# Side-chain replacements in a nanobody modelled against a DUF4325 protein

The starting design is a nanobody (VHH) that sits against helices and neighbouring loops of a DUF4325 domain-containing protein from Colwelliaceae. All structures and outcomes here come from prediction, and none from an assay.

Target sequence: MITYDLKDFSVTPFGRYKTDSPYSAEAFREILILKLNEAIEQEDVVTIILDNVYGLGSSFLEESFGGLVRKGYFTKDQLLSSSPRLLNFETEHDFYLEEIEEYINTART

Starting nanobody: QVQLQESGGGLVQAGGSLRLSCAASGSTSRIRAMGWYRQAPGKEREFVAGINSDGSTDYADSVKGRFTISRDNDTVYLQMNSLKPEDTAVYYCAAGYTGVPDIERLYRYWGQGTQVTVSS

Structure prediction before any mutation:
Amino acid sequence: MITYDLKDFSVTPFGRYKTDSPYSAEAFREILILKLNEAIEQEDVVTIILDNVYGLGSSFLEESFGGLVRKGYFTKDQLLSSSPRLLNFETEHDFYLEEIEEYINTART
Amino acid sequence: QVQLQESGGGLVQAGGSLRLSCAASGSTSRIRAMGWYRQAPGKEREFVAGINSDGSTDYADSVKGRFTISRDNDTVYLQMNSLKPEDTAVYYCAAGYTGVPDIERLYRYWGQGTQVTVSS
């Protein structure tokens, strides 16, 4: 299992684009893509730890995770329909999981 | 793991054509994109053309209208027409798990390269 703690990117991740912040969703997504590729190559899975940061906005979550599909990097089936599931989250907050999955499942290119 | 083998390079006169091939072998079922990059001496490696598993293609502006990428199963072809001396480079095949063929660092596998030399 490949585990990535979001705090190691930033304890205060913010915004969608690199032009907004160096700790934006666009910047985090670059790391996320590399972790996902490593997991696919090793026949493994990725778990993102969400609860060690000070907060996560809907724009950050949509651009980070919805953006994986919307920008064409991966399909929703690659991310959520593999066995075992490729992209996973560790959080006490069910609403993060619900938002992220909704952003991935409804993303359009 | 995935192994990539390029072929079809060589010497050709300006205005001529070459067809490059790249055969992928090994654990290829998860590959989503394959593409071609090239590197001339003293220059950075640059994107040439890419193809996704869904058949969609992308091209560098410098080769649009002259080069055509295609795929047959695990083999990718680059038809290079109207070749110019500026096209002289080592051409590398690449394969990866993402659907964005023009981002070099996302490719996990690379071939050894094949030389293309276009004489004036």

Residues are numbered sequentially along each chain, not by an antibody scheme. In CDR1, the binder's R30 and R32 reach the target's I40, Y73 and Q78. In CDR3, binder residues 97 to 100 run past the target's I40, E41, Y73 and F74, while L106 lies against its I33 and Y73. The binder's R105 and R108 form salt bridges with the target's E30 and E41, respectively.

## Round 1: Y97H/Y109M

Both replacements are in CDR3, where Y97 rests on the target's I40 and E41, and Y109 only grazes E41. Following Y97H/Y109M, predicted binding is reduced, and the starting design stays. The variant has no reliable pose. A smaller, more polar histidine may cover I40 less well, but the two effects cannot be separated.

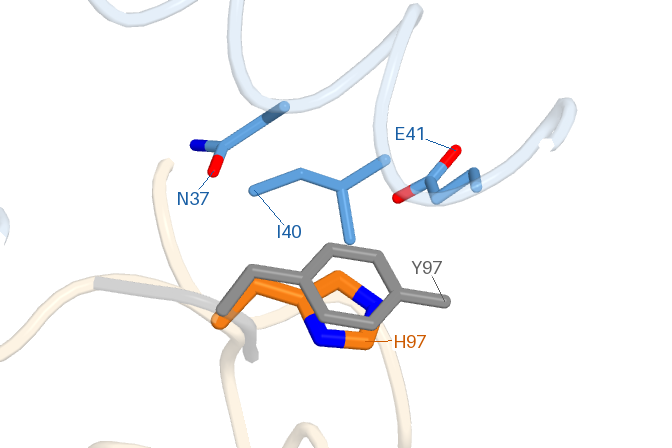
Y97H near the target's N37, I40 and E41, with the old side chain gray, the new one orange and target residues blue. The close-ups each come from a single predicted structure, whose polar contacts are dashed; the text counts only contacts that most of the models share.

## Round 2: R32I/R105N/R108H

The binder's R32 hydrogen-bonds to the target's Q78 and Y73 backbone, while R105 and R108 supply the salt bridges. Grafting all three replacements onto the starting design loosens its predicted grip, so they are dropped. No dependable pose emerges, perhaps because so many polar links go at once.

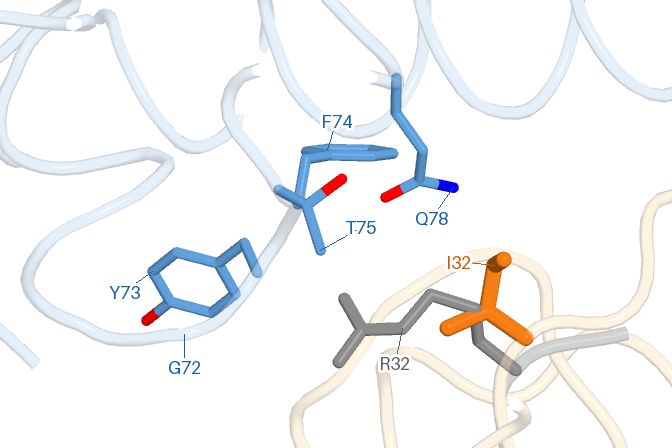
R32I beside the target's G72 to T75 and Q78.

## Round 3: T98S

The binder's T98 leans on the target's F74. With T98S in place, modelled binding is weaker than for the starting design, which is retained. The pose becomes uncertain. Serine keeps the hydroxyl but lacks threonine's methyl group, which may help seat the loop in this particular sequence.

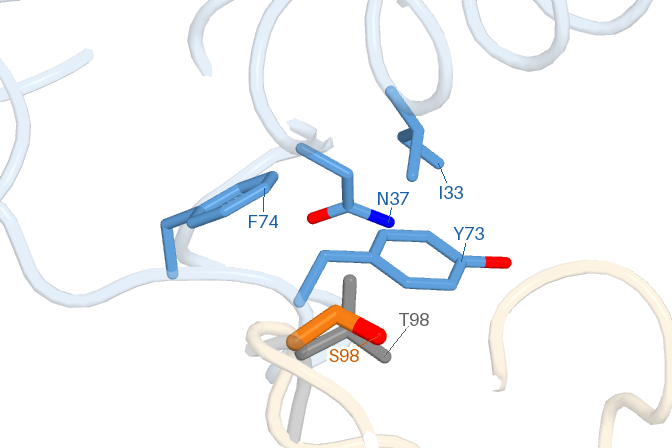
T98S with the target's I33, N37, Y73 and F74.

## Round 4: R30E/I103V/L106F

The binder's R30 touches the target's I40 and hydrogen-bonds to its backbone, I103 skims Y73, and L106 contacts I33 and Y73. The combination raises predicted affinity and becomes the best design so far.

The binder's new E30 still touches I40, without the hydrogen bond, and V103 has no lasting contact. F106 adds the target's L34 and a backbone hydrogen bond to N37, although R105 now lies near the target's like-charged K18. Wider hydrophobic coverage is a plausible contributor, but no replacement is isolated.

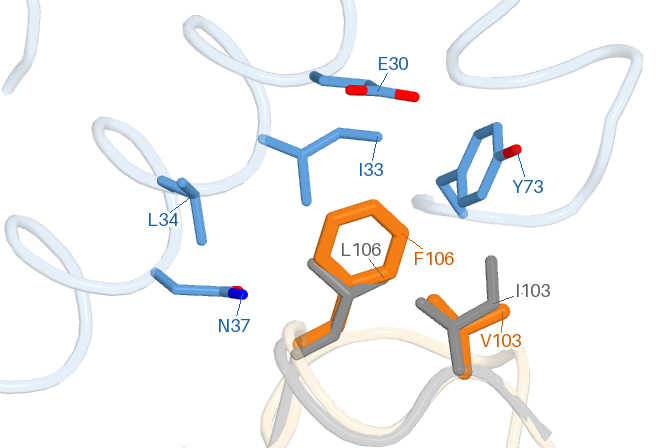
L106F and I103V with the target's E30, I33, L34, N37 and Y73.

## Round 5: R32H/R108K

The binder's R32 bonds to the target's Y73 backbone and Q78, and R108 lies along N37 while pairing with E41. Following R32H/R108K, computed binding is sharply reduced, and the pair is discarded. The complex cannot be placed with confidence. Lysine preserves the charge at 108, so lost reach at 32 or altered geometry at 108 may be responsible.

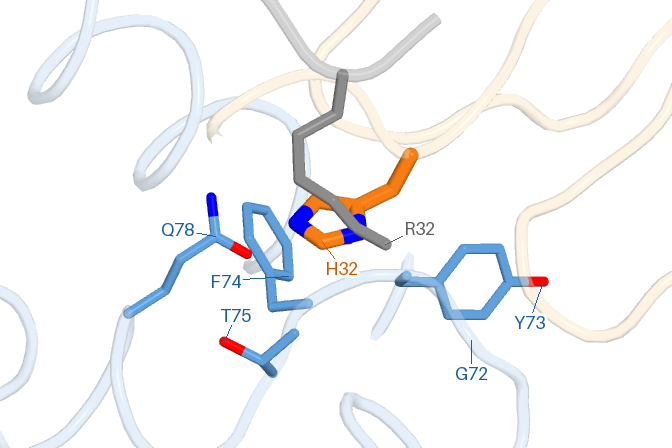
R32H beside the target's G72 to T75 and Q78.

## Round 6: T98P/R108G

The binder's T98 now lightly brushes the target's I33, N37, Y73 and F74, while R108 holds its salt bridge to E41. These replacements greatly loosen the predicted grip and are not kept. No trustworthy pose results. Proline restricts the backbone and glycine frees it, so either could distort CDR3.

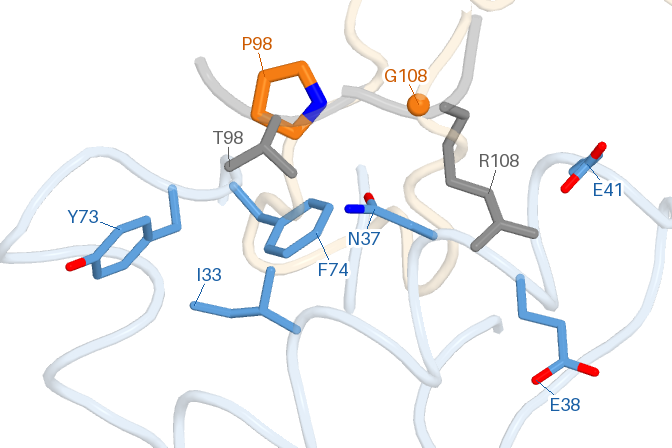
T98P/R108G laid onto the earlier design's pose, near the target's I33, N37, E41, Y73 and F74.

## Round 7: R108T

This replacement alone removes the arginine that contacts the target's N37 and pairs with E41. With R108T in place, predicted binding is stronger than for the best design so far, and the change is carried forward.

T108 rests against E41 without a salt bridge. Elsewhere, the binder's R32 loses its bond to the Y73 backbone, Y109 eases off E41, and R105 moves away from K18. Relief of that repulsion may help, though the contacts do not fully explain the gain. The salt bridge appears dispensable.

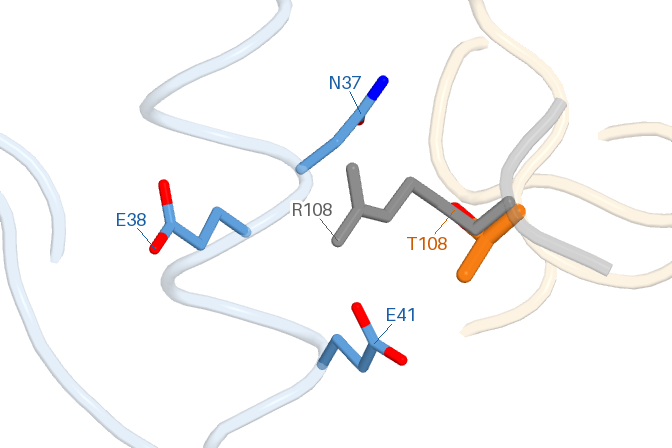
R108T with the target's N37, E38 and E41.

## Round 8: R32N/R105Y/Y109R

The binder's R32 touches and hydrogen-bonds to the target's Q78, R105 pairs with the target's E30, and Y109 grazes E41. Together the replacements lower predicted affinity steeply, leaving the round 7 design in place. The pose is unresolved. Asparagine may be too short to reach Q78, and tyrosine cannot form the salt bridge.

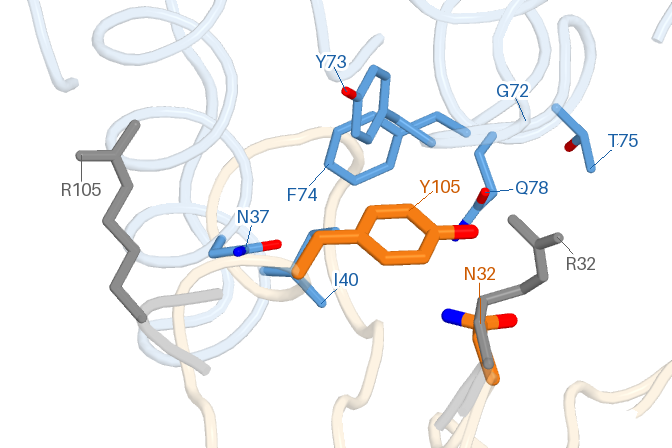
R32N and R105Y laid onto the earlier design's pose, with the target's N37, I40, G72 to T75 and Q78.

## Round 9: R32N/T98V

Here the binder's R32 engages the target's Q78, and T98 sits against Y73. Following R32N/T98V, modelled binding is much reduced, and neither is retained. There is no reliable pose. Both residues meet the same target region, and this pair does not reveal which matters more.

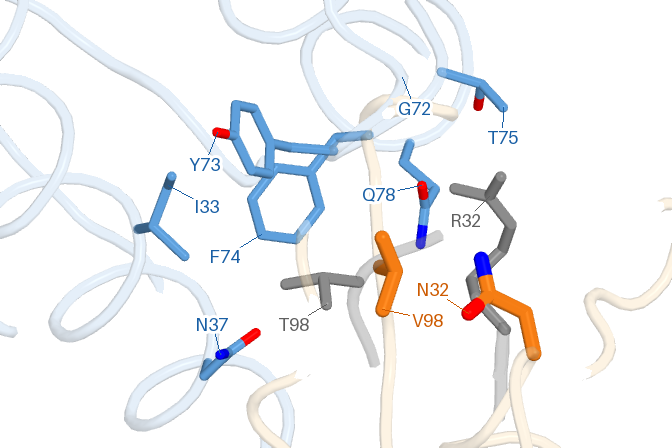
R32N/T98V laid onto the earlier design's pose, near the target's I33, N37, Y73, F74 and Q78.

## Round 10: T98N/G99A

The binder's T98 contacts the target's Y73, and G99 forms a backbone-to-backbone hydrogen bond with it. Grafting T98N/G99A onto the best design so far greatly loosens its predicted grip, so the pair is dropped.

N98 keeps the Y73 contact and adds hydrogen bonds to N37 and the Y73 backbone. However, A99 loses the backbone pairing and only skims G72 and Y73, while R32 no longer lies against Q78. Alanine's methyl may hinder the close approach that glycine allows, although it is not tested alone.

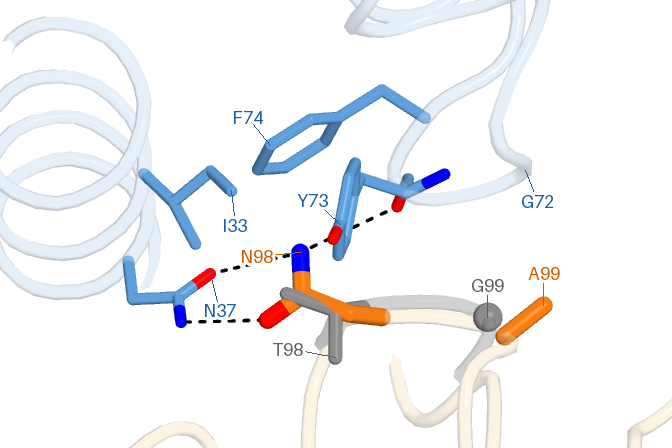
T98N/G99A with the target's I33, N37, G72, Y73 and F74.

## Round 11: R32H/T98L

These replacements affect the binder's R32 contact with Q78 and its T98 contact with Y73. With both in place, predicted binding is far weaker than for the best design so far, which stands. No pose is well supported. Leucine may crowd position 98, and histidine may fall short of Q78.

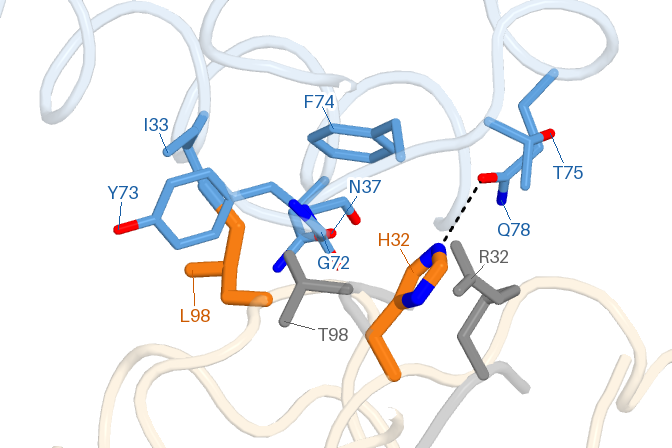
T98L and R32H with the target's I33, N37, G72 to T75 and Q78.

## Round 12: T98V

The binder's T98, against the target's Y73, becomes a similarly shaped residue without a hydroxyl. This lowers predicted affinity sharply and is not kept.

The nanobody adopts a different pose, with V98 on the target's A27 and I31. T98V alone could therefore account for the loss in round 9. Polarity at 98 seems to matter, though round 3 shows that a hydroxyl is not sufficient.

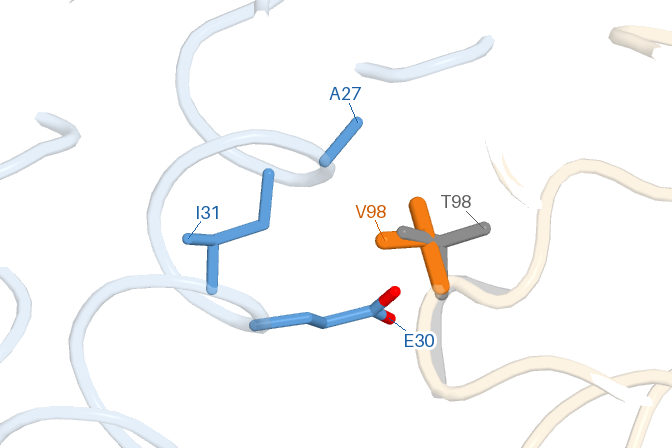
T98V with the target's A27, E30 and I31, the old binder laid onto the new pose.

## Round 13: E30R

The binder's E30, which touches the target's I40, reverts to arginine. Following E30R, predicted binding is enhanced, and the reversion is carried forward.

R30 keeps the I40 contact. The binder's Q1 gains a hydrogen bond to the E41 backbone, and F106 reaches the target's E30. Positive charge probably suits a surface bearing E41 and E43, although no salt bridge appears. This suggests that round 4 succeeded despite R30E.

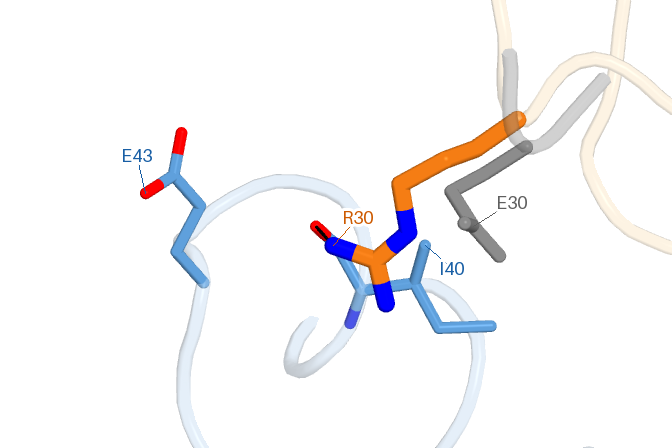
The binder's E30R with the target's I40 and E43.

## Round 14: T98S/V100R/F106L

The binder's T98 contacts the target's Y73 and F74, V100 touches Y73, and F106 spans E30, I33, L34 and Y73, with a backbone bond to N37. The three replacements improve the predicted grip and form the new best design so far.

S98 hydrogen-bonds to the Y73 backbone and touches F74. R100 lies along G72 and Y73, bonding to Y73 and the K71 backbone. L106 covers I33, N37 and Y73 and keeps the backbone bond. Elsewhere, Y97 gains a backbone bond to Q78, R105 meets L34, and T108 bonds to E41, while the Q1 bond, R30's packing against I40 and Y97's against N37 are lost.

The added hydrogen bonds to the target loop plausibly drive the gain, but credit cannot be divided. T98S was unfavorable alone in round 3, so context appears to matter.

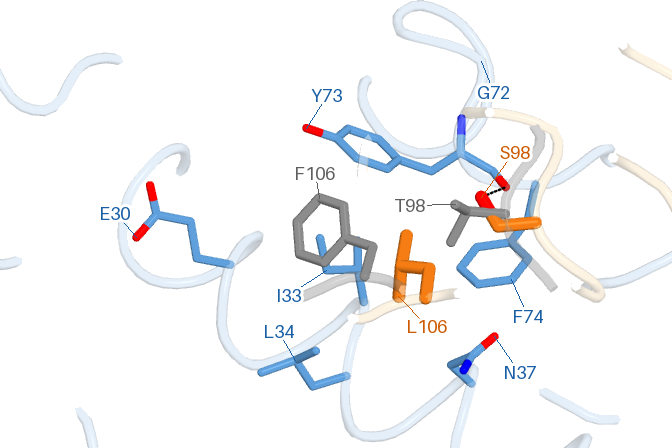
F106L and T98S with the target's I33, L34, N37, G72, Y73 and F74.

## Round 15: D58N/R105Y/T108Q

D58, in CDR2, has no persistent target contact, whereas R105 rests on the target's L34 and T108 hydrogen-bonds to E41. With these replacements in place, computed binding is far weaker, and the round 14 design remains. The pose is uncertain. A rigid ring at 105 or a longer side chain at 108 could disturb the fit against the helix.

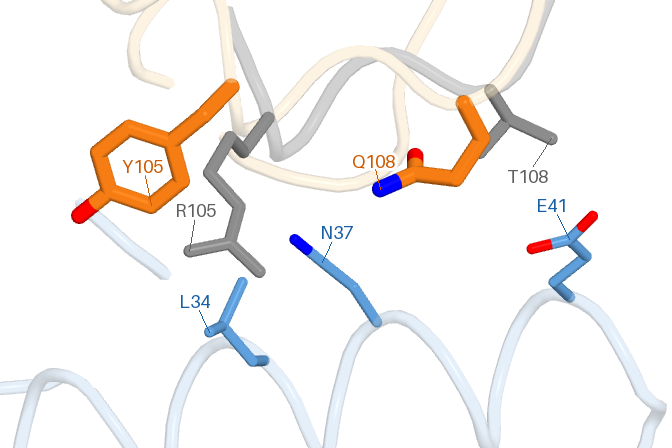
T108Q and R105Y with the target's L34, N37 and E41.

## Round 16: S56N/Y97F

S56, in CDR2, makes no stable target contact. Y97 lies on the target's I40 and E41, and its backbone bonds to Q78. The pair raises predicted affinity and is carried forward.

N56 also lacks a stable contact, and F97 keeps those tyrosine interactions. R100 gains a backbone-to-backbone bond with G72, while R32 loses its hydrogen bond to Q78. The ring seems sufficient without its hydroxyl, though neither replacement is isolated.

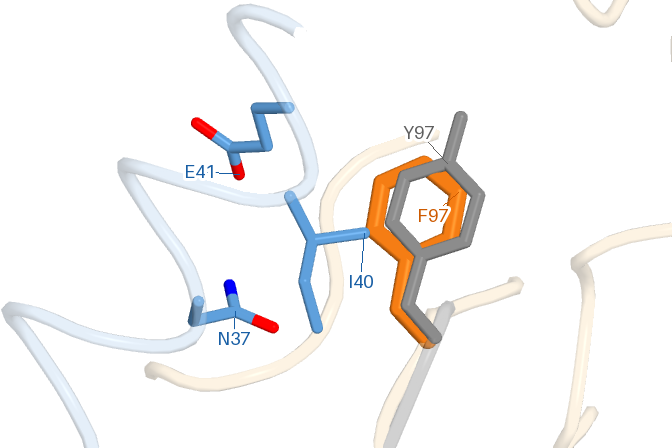
Y97F with the target's N37, I40 and E41.

## Round 17: F97L/G99A

The binder's F97 covers the target's I40 and E41, and G99 pairs with the Y73 backbone. Following F97L/G99A, predicted binding is greatly reduced, and both are dropped. No dependable pose remains. Losing the flat ring may contribute, as may the alanine also present in round 10.

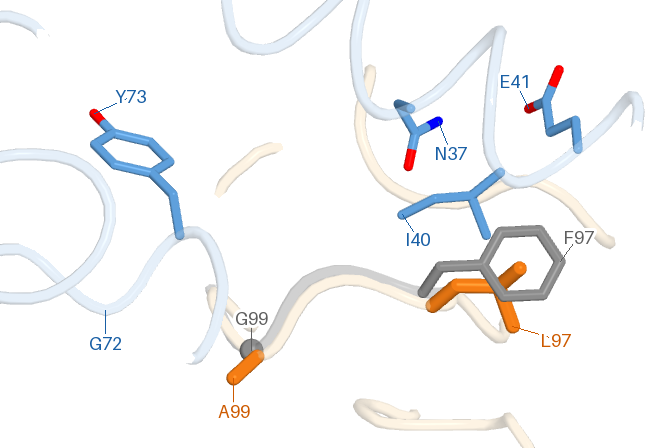
F97L/G99A laid onto the earlier design's pose, with the target's N37, I40, E41, G72 and Y73.

## The final design and what the target favors

The best design overall comes from round 16 and differs from the start by S56N/Y97F/T98S/V100R/I103V/R108T. It is predicted to bind far better than the starting design, with a confidently modelled interface.

Final nanobody: QVQLQESGGGLVQAGGSLRLSCAASGSTSRIRAMGWYRQAPGKEREFVAGINSDGNTDYADSVKGRFTISRDNDTVYLQMNSLKPEDTAVYYCAAGFSGRPDVERLYTYWGQGTQVTVSS

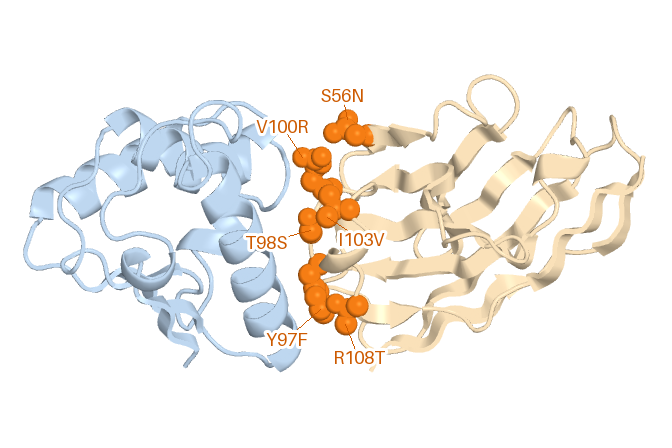
The final complex, with the target pale blue, the binder pale orange and side chains that differ from the start as orange spheres.

The predictions favor a CDR3 that hydrogen-bonds along the target's K71 to F74 loop. This means a small hydroxyl-bearing residue at binder position 98, glycine at 99 and arginine at 100, with serine at 98 favored only alongside R100 and L106. Against the helix, they favor an aromatic ring at 97 over I40 and E41, leucine or phenylalanine at 106 over I33, and threonine at 108 beside E41.

Arginine is preferred to glutamate at binder position 30, where it bonds to the I40 backbone. The binder's R32, against Q78, and R105, against L34, are also worth keeping, since every variant replacing them fared worse, though always with other changes present. The predictions argue against valine at 98 and, less directly, against proline, leucine or asparagine there, alanine at 99, and histidine or leucine at 97.